Side-chain substitutions in a nanobody against riboflavin kinase

The target is riboflavin kinase from Methanobacteriaceae, possibly a single domain of it: MKFEGKVTSGLRKAGGFIQKEVYQEQYLDKLGFKPYPGTLNIKLNKGVDINIKKKYEKRLKIIEGNNELGDVYFLMASISNDKTTTNGAILFPTKTVHKFDTLEFVSEEKLRDSMKLNDDSKVVISI

The starting design is a nanobody of 113 residues: EVQLVESGGGVVQPGGSLRLSCVASRITYDLDFMAWYRQTPGNQRDWLATISNSGRTYYADSVKGRFTVSRDNAKNTVYLQMNSLRPEDTALYYCRDYFYDYWGQGTLVTVSS

A model of the two together, with the target as the first chain:
């Protein structure tokens, strides 16, 4: 299934969170890659009314937290622009998934650099 | 849907080598993160190594330096070269595609005198 959107500026909440030791020990076994410590935020195009986390619930990978850090859910996906497709995952922190029109995407690379993306760059997410 | 088939397992003596292959068929997208796991009876599958489509690799400490993962993208094939094999490497070896979480049926490696 494919979802069109545009790159947006996000809050700087994910880079430090991704690097926490409790999560780092699980990435290779559960995701198959080590995420770059930063997310790409994507505002989905108007008219998308799908709770992606719920729709793909059976495919979610759970990176377990601890007493202080919550679980983080990942859905394997790819991101494309007009030149490049990159594999990675959609990240769903337990505490912040209340909007269905914005996704956080991770890969092994810093996607803004590797795909030459700026705010408002058009992208396609494939699940 | 992708179908993964492992091969190359067999019986070897301690200190020996084997090369496993995992062939993917019915591909509708470019494979990226592929991995090798192994399993002994009554235990969970243990992650051993991952390789991306660009050739970046990751290894579990238990096999680092002895096992090498590689790939041939033109053949949709991933390999596990296993050297300096030990009796504790005896297991059923699986390959895995992380995108849709497909697994092969496994190939048996037995390391014994």
């Amino acid at each position: 299934m494919k979802f069109e959107g545009k790159v947006t500026s996000g809050l700087r909440k994910a880079g430090g969170f991704i690097q926490k030791e409790v999560y780092q020990e699980q990435y290779l076994d559960k995701l198959g890659f080590k995420p770059y410590p930063g997310t790409l935020n994507i505002k989905l195009n108007k008219g998308v009314d799908i709770n992606i986390k719920k729709k793909y619930e059976k495919r979610l990978k759970i990176i377990e937290g601890n007493n202080e850090l919550g679980d983080v859910y990942f859905l394997m996906a790819s991101i494309s622009n007009d030149k490049t497709t990159t594999n990675g995952a959609i990240l769903f922190p337990t505490k912040t998934v209340h909007k269905f029109d914005t996704l956080e995407f991770v890969s092994e690379e810093k996607l803004r650099d590797s795909m030459k993306l700026n705010d408002d760059s058009k992208v396609v997410i494939s699940i | 849907e992708v179908q993964l088939v492992e091969s190359g397992g067999g019986v070897v003596q301690p200190g020996g080598s084997l090369r496993l292959s995992c062939v993917a068929s019915r591909i509708t997208y470019d494979l990226d993160f592929m991995a090798w796991y192994r399993q002994t009876p009554g235990n969970q599958r243990d992650w051993l190594a991952t390789i991306s489509n660009s050739g970046r690799t990751y290894y579990a400490d238990s096999v680092k330096g002895r096992f090498t993962v590689s790939r041939d993208n033109a053949k949709n094939t991933v390999y596990l070269q296993m050297n300096s094999l030990r009796p504790e490497d005896t297991a059923l070896y699986y390959c895995r595609d992380y995108f849709y979480d497909y697994w092969g049926q496994g190939t048996l490696v037995t390391v014994s005198s």

The site combines the target's helical residues L28 to L31, the following loop from G32 to K34, and a strand surface that includes M76, A77 and N87. The target also presents positive charges at R59 and K61 and negative ones at E108 and E109. All three CDRs of the nanobody meet this surface, along with framework residues Y37 and W47. Numbering runs sequentially along each chain and follows no antibody scheme.

The structures and the effects on binding are all computed, not measured, and may be mistaken. Each variant is made from the best design so far, the incumbent, and compared with it.

The first variant, T50Y in CDR2, is expected to reduce affinity sharply. The original threonine rests against the target's G32, and with tyrosine there the nanobody has no reliable modelled placement. A large ring may simply not fit so close to the target's backbone.

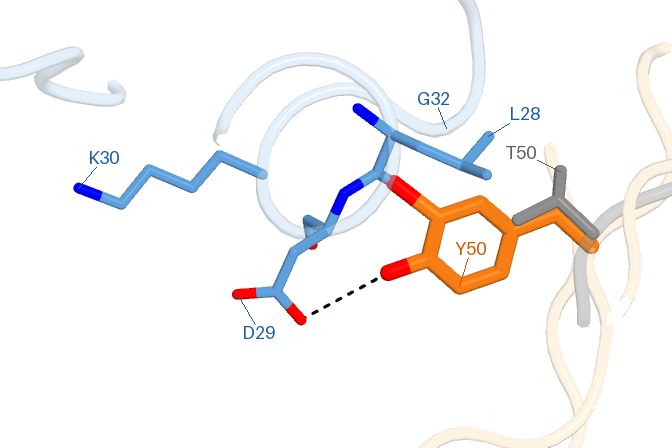
T50Y near target residues L28, D29, K30 and G32, with the old side chain in gray, the new one in orange and the target's residues in blue. Only one of the repeated predictions is pictured each time, with dashes for its possible hydrogen bonds; the text counts only contacts that most of the models share.

Y98G, in CDR3, is predicted to be harmful. The tyrosine lies along the target from D29 to G32 and hydrogen bonds to the backbone of L28 and D29. Glycine has no side chain to do either job and probably loosens the loop as well. The resulting complex is uncertain.

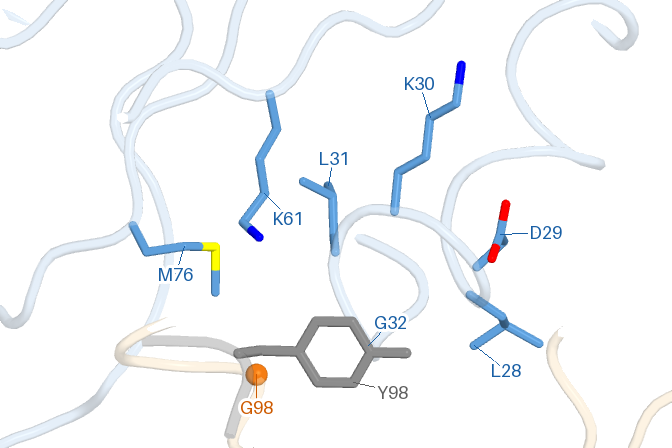
Y98G beside the target's L28 to G32, K61 and M76.

Making Y98F and F99W together in CDR3 is expected to enhance affinity. F98 gives up the tyrosine's hydrogen bonds but stays against the target's K30, L31 and G32, and its backbone now hydrogen bonds to K61. W99 keeps the old contacts with the target's M76 and A77 and extends to I127. Broader nonpolar contact could explain the gain, though neither substitution can be credited alone. The pair is carried forward in the new incumbent.

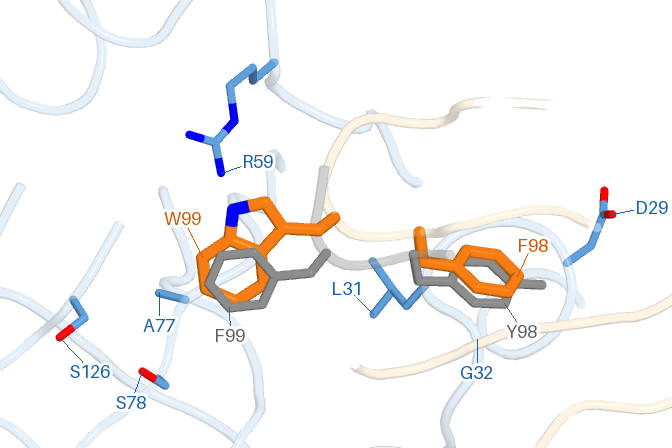
Y98F and F99W with the target's D29, L31, G32, R59, A77, S78 and S126.

In CDR2, N53D is predicted to be very harmful. The asparagine only grazes the target's N87, yet the aspartate variant has no dependable docked structure. So light a contact does not explain the loss, although a new negative charge in the vicinity of the target's E108 could contribute.

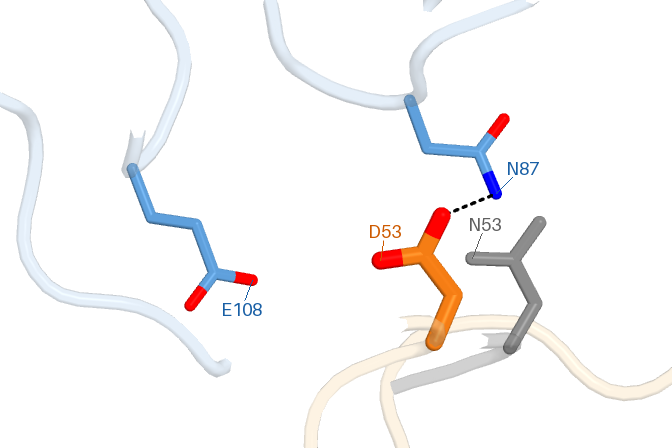
N53D with the target's N87 and E108.

F33Y in CDR1 is expected to reduce affinity greatly. The nanobody's F33 nestles among the target's G32, F33, M76, N87 and E108. Tyrosine adds just a hydroxyl, but the binding arrangement becomes uncertain, suggesting that this spot lacks either room or a hydrogen-bonding partner for it.

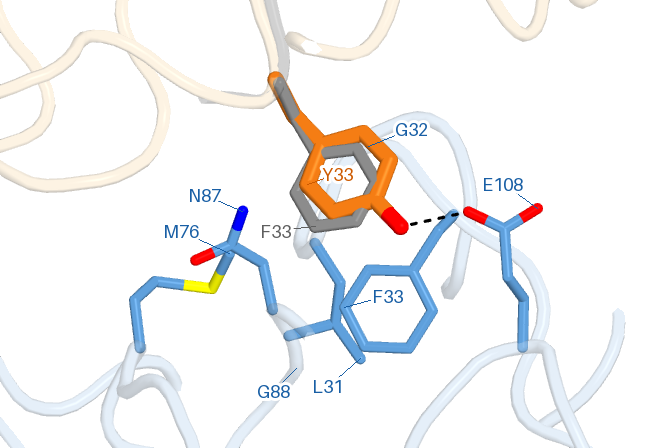
F33Y among target residues including G32, F33, M76, N87 and E108.

Back in CDR3, F98W is predicted to be strongly harmful. Phenylalanine fits against the target's K30, L31 and G32, whereas tryptophan yields no trustworthy complex. The double ring is plausibly too wide for the space where this helix turns into a loop.

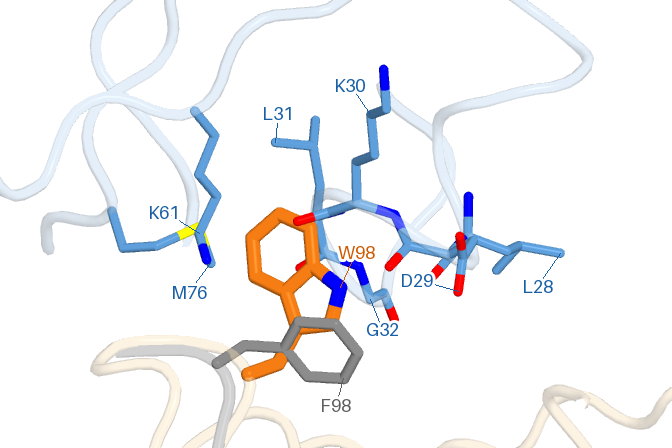
F98W, laid onto the earlier design's pose, beside the target's L28 to G32, K61 and M76.

With F33M in the nanobody, affinity is expected to fall steeply. Methionine is hydrophobic too, but no clear binding mode emerges to replace the ring's contacts around the target's F33 and M76. Together with the tyrosine result, this suggests that the position needs a particular shape as well as a nonpolar surface.

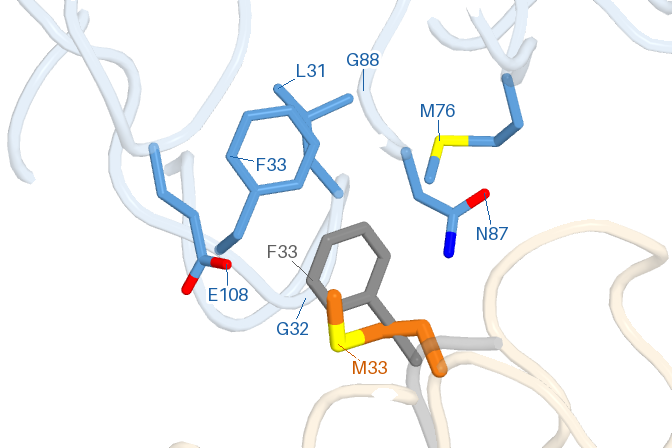
F33M, laid onto the earlier design's pose, among target residues including G32, F33, M76, N87 and E108.

The substitution F98R is predicted to do serious harm. It trades the ring lying on the target's K30 to G32 for a flexible, positively charged chain, and the nanobody's placement becomes doubtful. The target's D29 could in principle pair with arginine, but its K30 and K61 carry like charges, and the flat packing surface is gone.

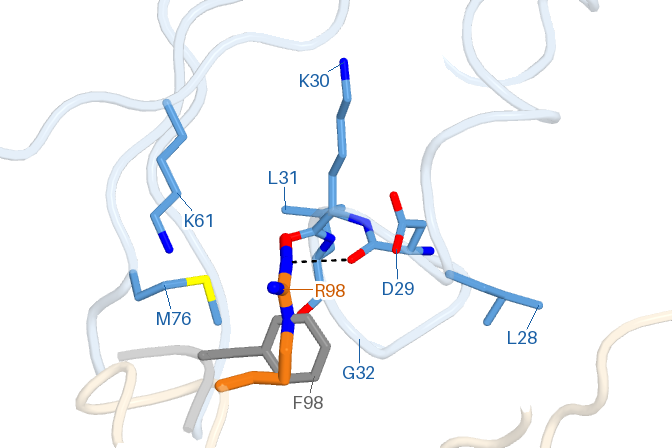
F98R beside the target's L28 to G32, K61 and M76.

Combining N53D with F98E is expected to reduce affinity by a wide margin. Acidic groups replace both the light touch on the target's N87 and the aromatic contact with K30 to G32, leaving no convincing complex. Since N53D alone already carries a large predicted penalty, this variant says little about the glutamate itself.

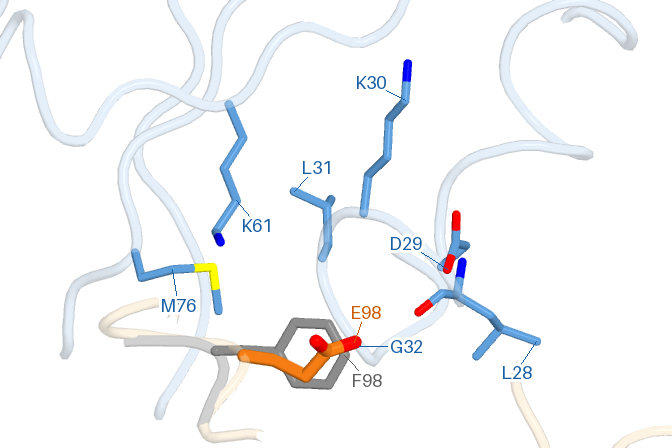
F98E, laid onto the earlier design's pose, beside the target's L28 to G32, K61 and M76.

F98L on its own is predicted to be highly harmful. Leucine preserves the nonpolar character of the residue facing the target's K30, L31 and G32, but the variant does not settle into a reliable position. A short, branched side chain probably covers this stretch less well than a flat ring.

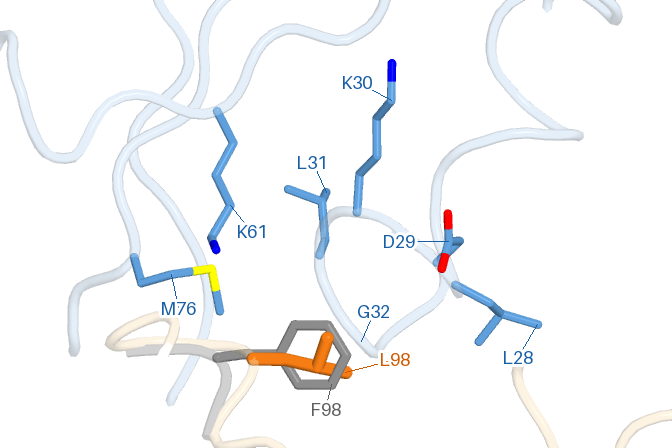
F98L, laid onto the earlier design's pose, beside the target's L28 to G32, K61 and M76.

The pair F33P and D101S, in CDR1 and CDR3, is expected to reduce affinity severely. Proline removes the ring that reaches the target's F33 and M76, while serine cannot form the aspartate's salt bridge with the target's K61. The modelled complex is unreliable, and the damage cannot be divided between the two changes.

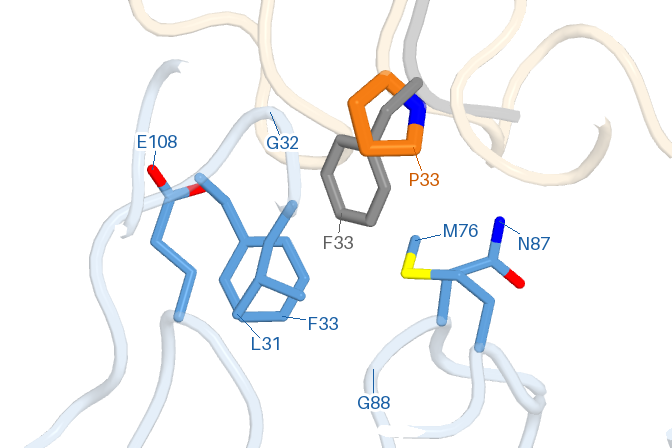
F33P among target residues including G32, F33, M76, N87 and E108.

For F33N with Y58N, the prediction is a large reduction in affinity. Besides the CDR1 ring, this removes a CDR2 tyrosine that lies against the target's L28, F33 and K34 and hydrogen bonds to E108. Small polar side chains are unlikely to fill either space, and no well-defined complex results. Either change, or both, could be responsible.

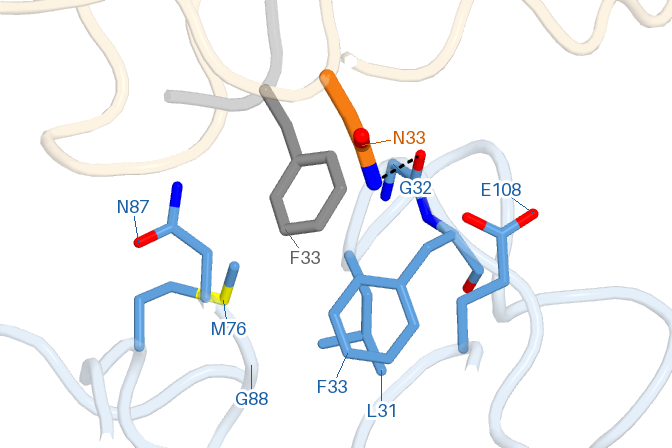
F33N among target residues including G32, F33, M76, N87 and E108.

D32P, in CDR1, is expected to enhance affinity greatly. In the incumbent, the aspartate touches the target's N87 and hydrogen bonds to it, and proline keeps the contact without the bond. Meanwhile the nanobody's F98 picks up the target's D29, and W99 exchanges I127 for N87. Proline may steady the backbone next to the nanobody's F33, and shedding a charge may make this part of the loop easier to bury. This variant becomes the incumbent, with P32 added to F98 and W99.

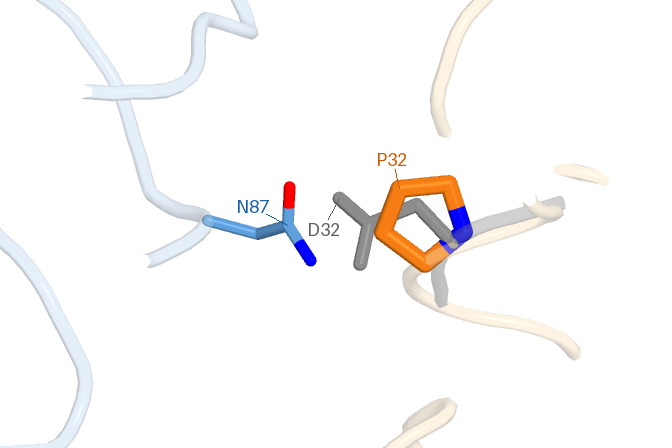
D32P next to the target's N87.

Next, D30G in CDR1 together with Y58F is predicted to be very harmful. The nanobody's D30 only brushes the target's N87, and glycine makes no consistent contact. F58 still touches the target's L28 and E108 but loses F33, K34 and the hydrogen bond to E108. Elsewhere, the nanobody's P32, F33 and F98 each lose some contact, while N53 moves against the target's N87 and W99 regains I127. The missing hydroxyl is a plausible cause, but so is a more flexible CDR1.

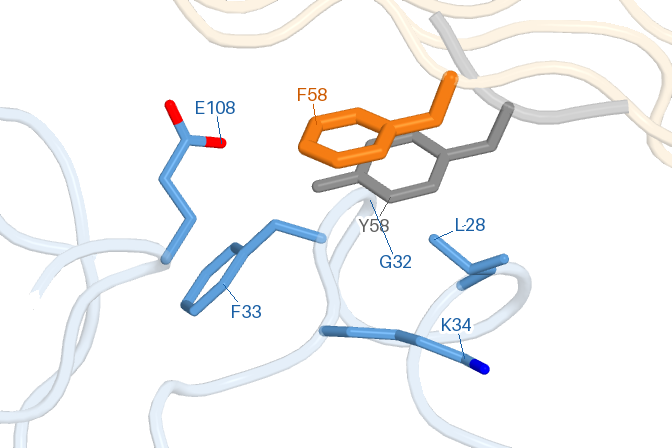
Y58F with the target's L28, G32, F33, K34 and E108.

Y58I alone is expected to reduce affinity drastically. Of the tyrosine's partners on the target, isoleucine retains only L28. The nanobody's F33 also loses touch with the target's G32 and E108, and R56 stops packing against E108, although W99 reaches I127 again. Tyrosine's length and hydroxyl seem to hold this side of the interface together, supporting its neighbors' contacts as well as its own.

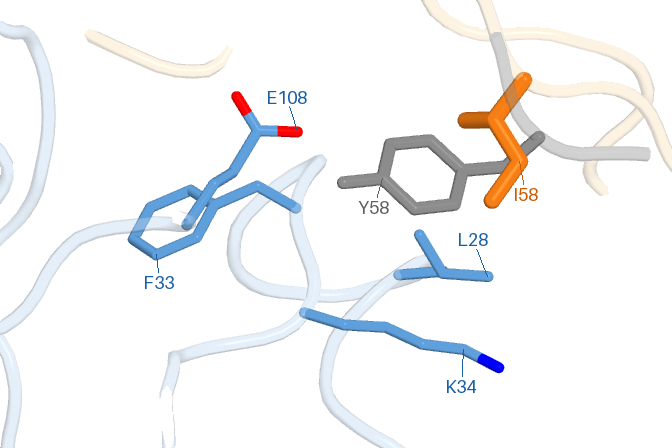
Y58I with the target's L28, F33, K34 and E108.

In CDR3, Y100R is predicted to be markedly harmful. The tyrosine lies against the target's R59, and an aromatic ring is generally a good partner for arginine. R100 keeps the contact but brings two positive charges close together, and the nanobody's F98 slips off the target's D29. Repulsion is the likeliest explanation.

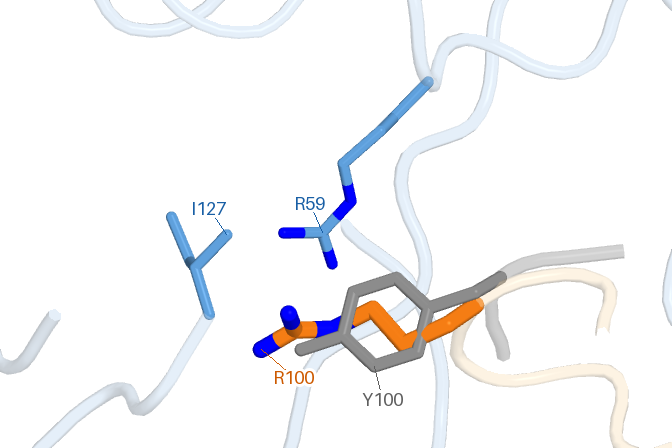
Y100R with the target's R59 and I127.

T50L combined with F98L is expected to reduce affinity. L50 sits against the target's G32, which the incumbent's threonine only skims. L98 holds on to the target's K30 and the backbone hydrogen bond to K61 but loses D29, L31 and G32. The nanobody's R96 gains a salt bridge with the target's D29, while R56 loses one with E109, and its F33 and Y58 each give up some packing. The drop is milder than with F98L alone, but the incumbent has since acquired P32, so L50 cannot be credited with that difference.

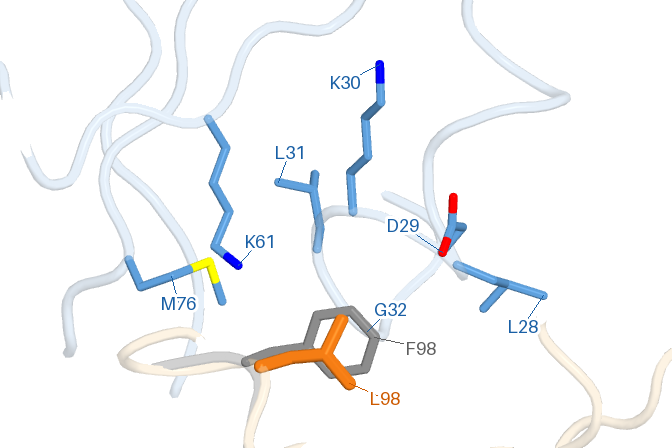
F98L beside the target's L28 to G32, K61 and M76.

N53Y is predicted to be harmless, with affinity about unchanged. The asparagine's faint contact with the target's N87 gives way to a tyrosine with no steady partner. This position appears to have room for bulk without profiting from it, which suggests that the earlier trouble with aspartate was not about size. The incumbent stays, with N53 in place.

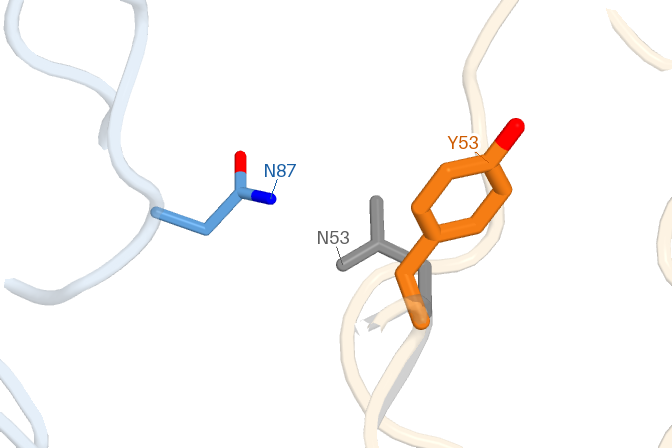
N53Y near the target's N87.

The best design overall carries D32P, Y98F and F99W. It has a confidently modelled interface and is predicted to bind far better than the starting nanobody: EVQLVESGGGVVQPGGSLRLSCVASRITYDLPFMAWYRQTPGNQRDWLATISNSGRTYYADSVKGRFTVSRDNAKNTVYLQMNSLRPEDTALYYCRDFWYDYWGQGTLVTVSS

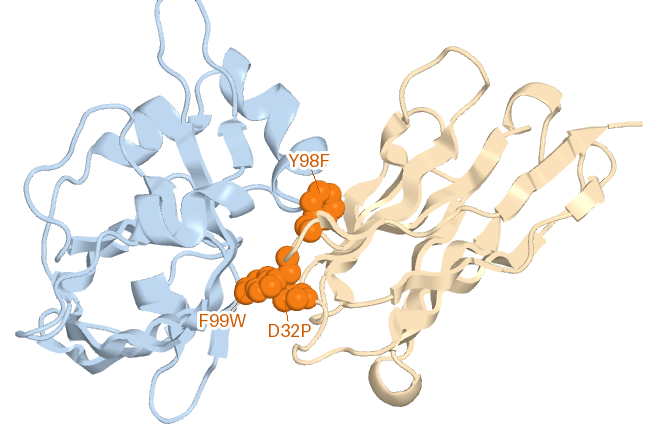
The whole final complex, with the target in pale blue, the nanobody in pale orange and the side chains that differ from the start as orange spheres.

For this target, the predictions favor aromatic side chains of closely matched shape. The nanobody's position 33 prefers phenylalanine, set against the target's G32, F33 and M76, and even tyrosine or methionine is costly. Position 98 does best with a single ring along the target's D29 to G32, with phenylalanine there favored together with tryptophan at 99, over M76, A77, S78 and N87. Tyrosine suits position 58, where it spans the target's L28 to K34 region and hydrogen bonds to E108, and position 100, where it meets R59. Proline at 32 gives the only large predicted gain from a single substitution.

Around these residues, the best model keeps the nanobody's Y37 and R96 hydrogen bonded to the target's D29, W47 against L28, R56 paired with E108 and E109, and D101 paired with K61, though none of these was tested alone. The predictions argue against a bulky ring at 50, a negative charge at 53, a positive charge at 100, and non-aromatic replacements at 33, 58 or 98.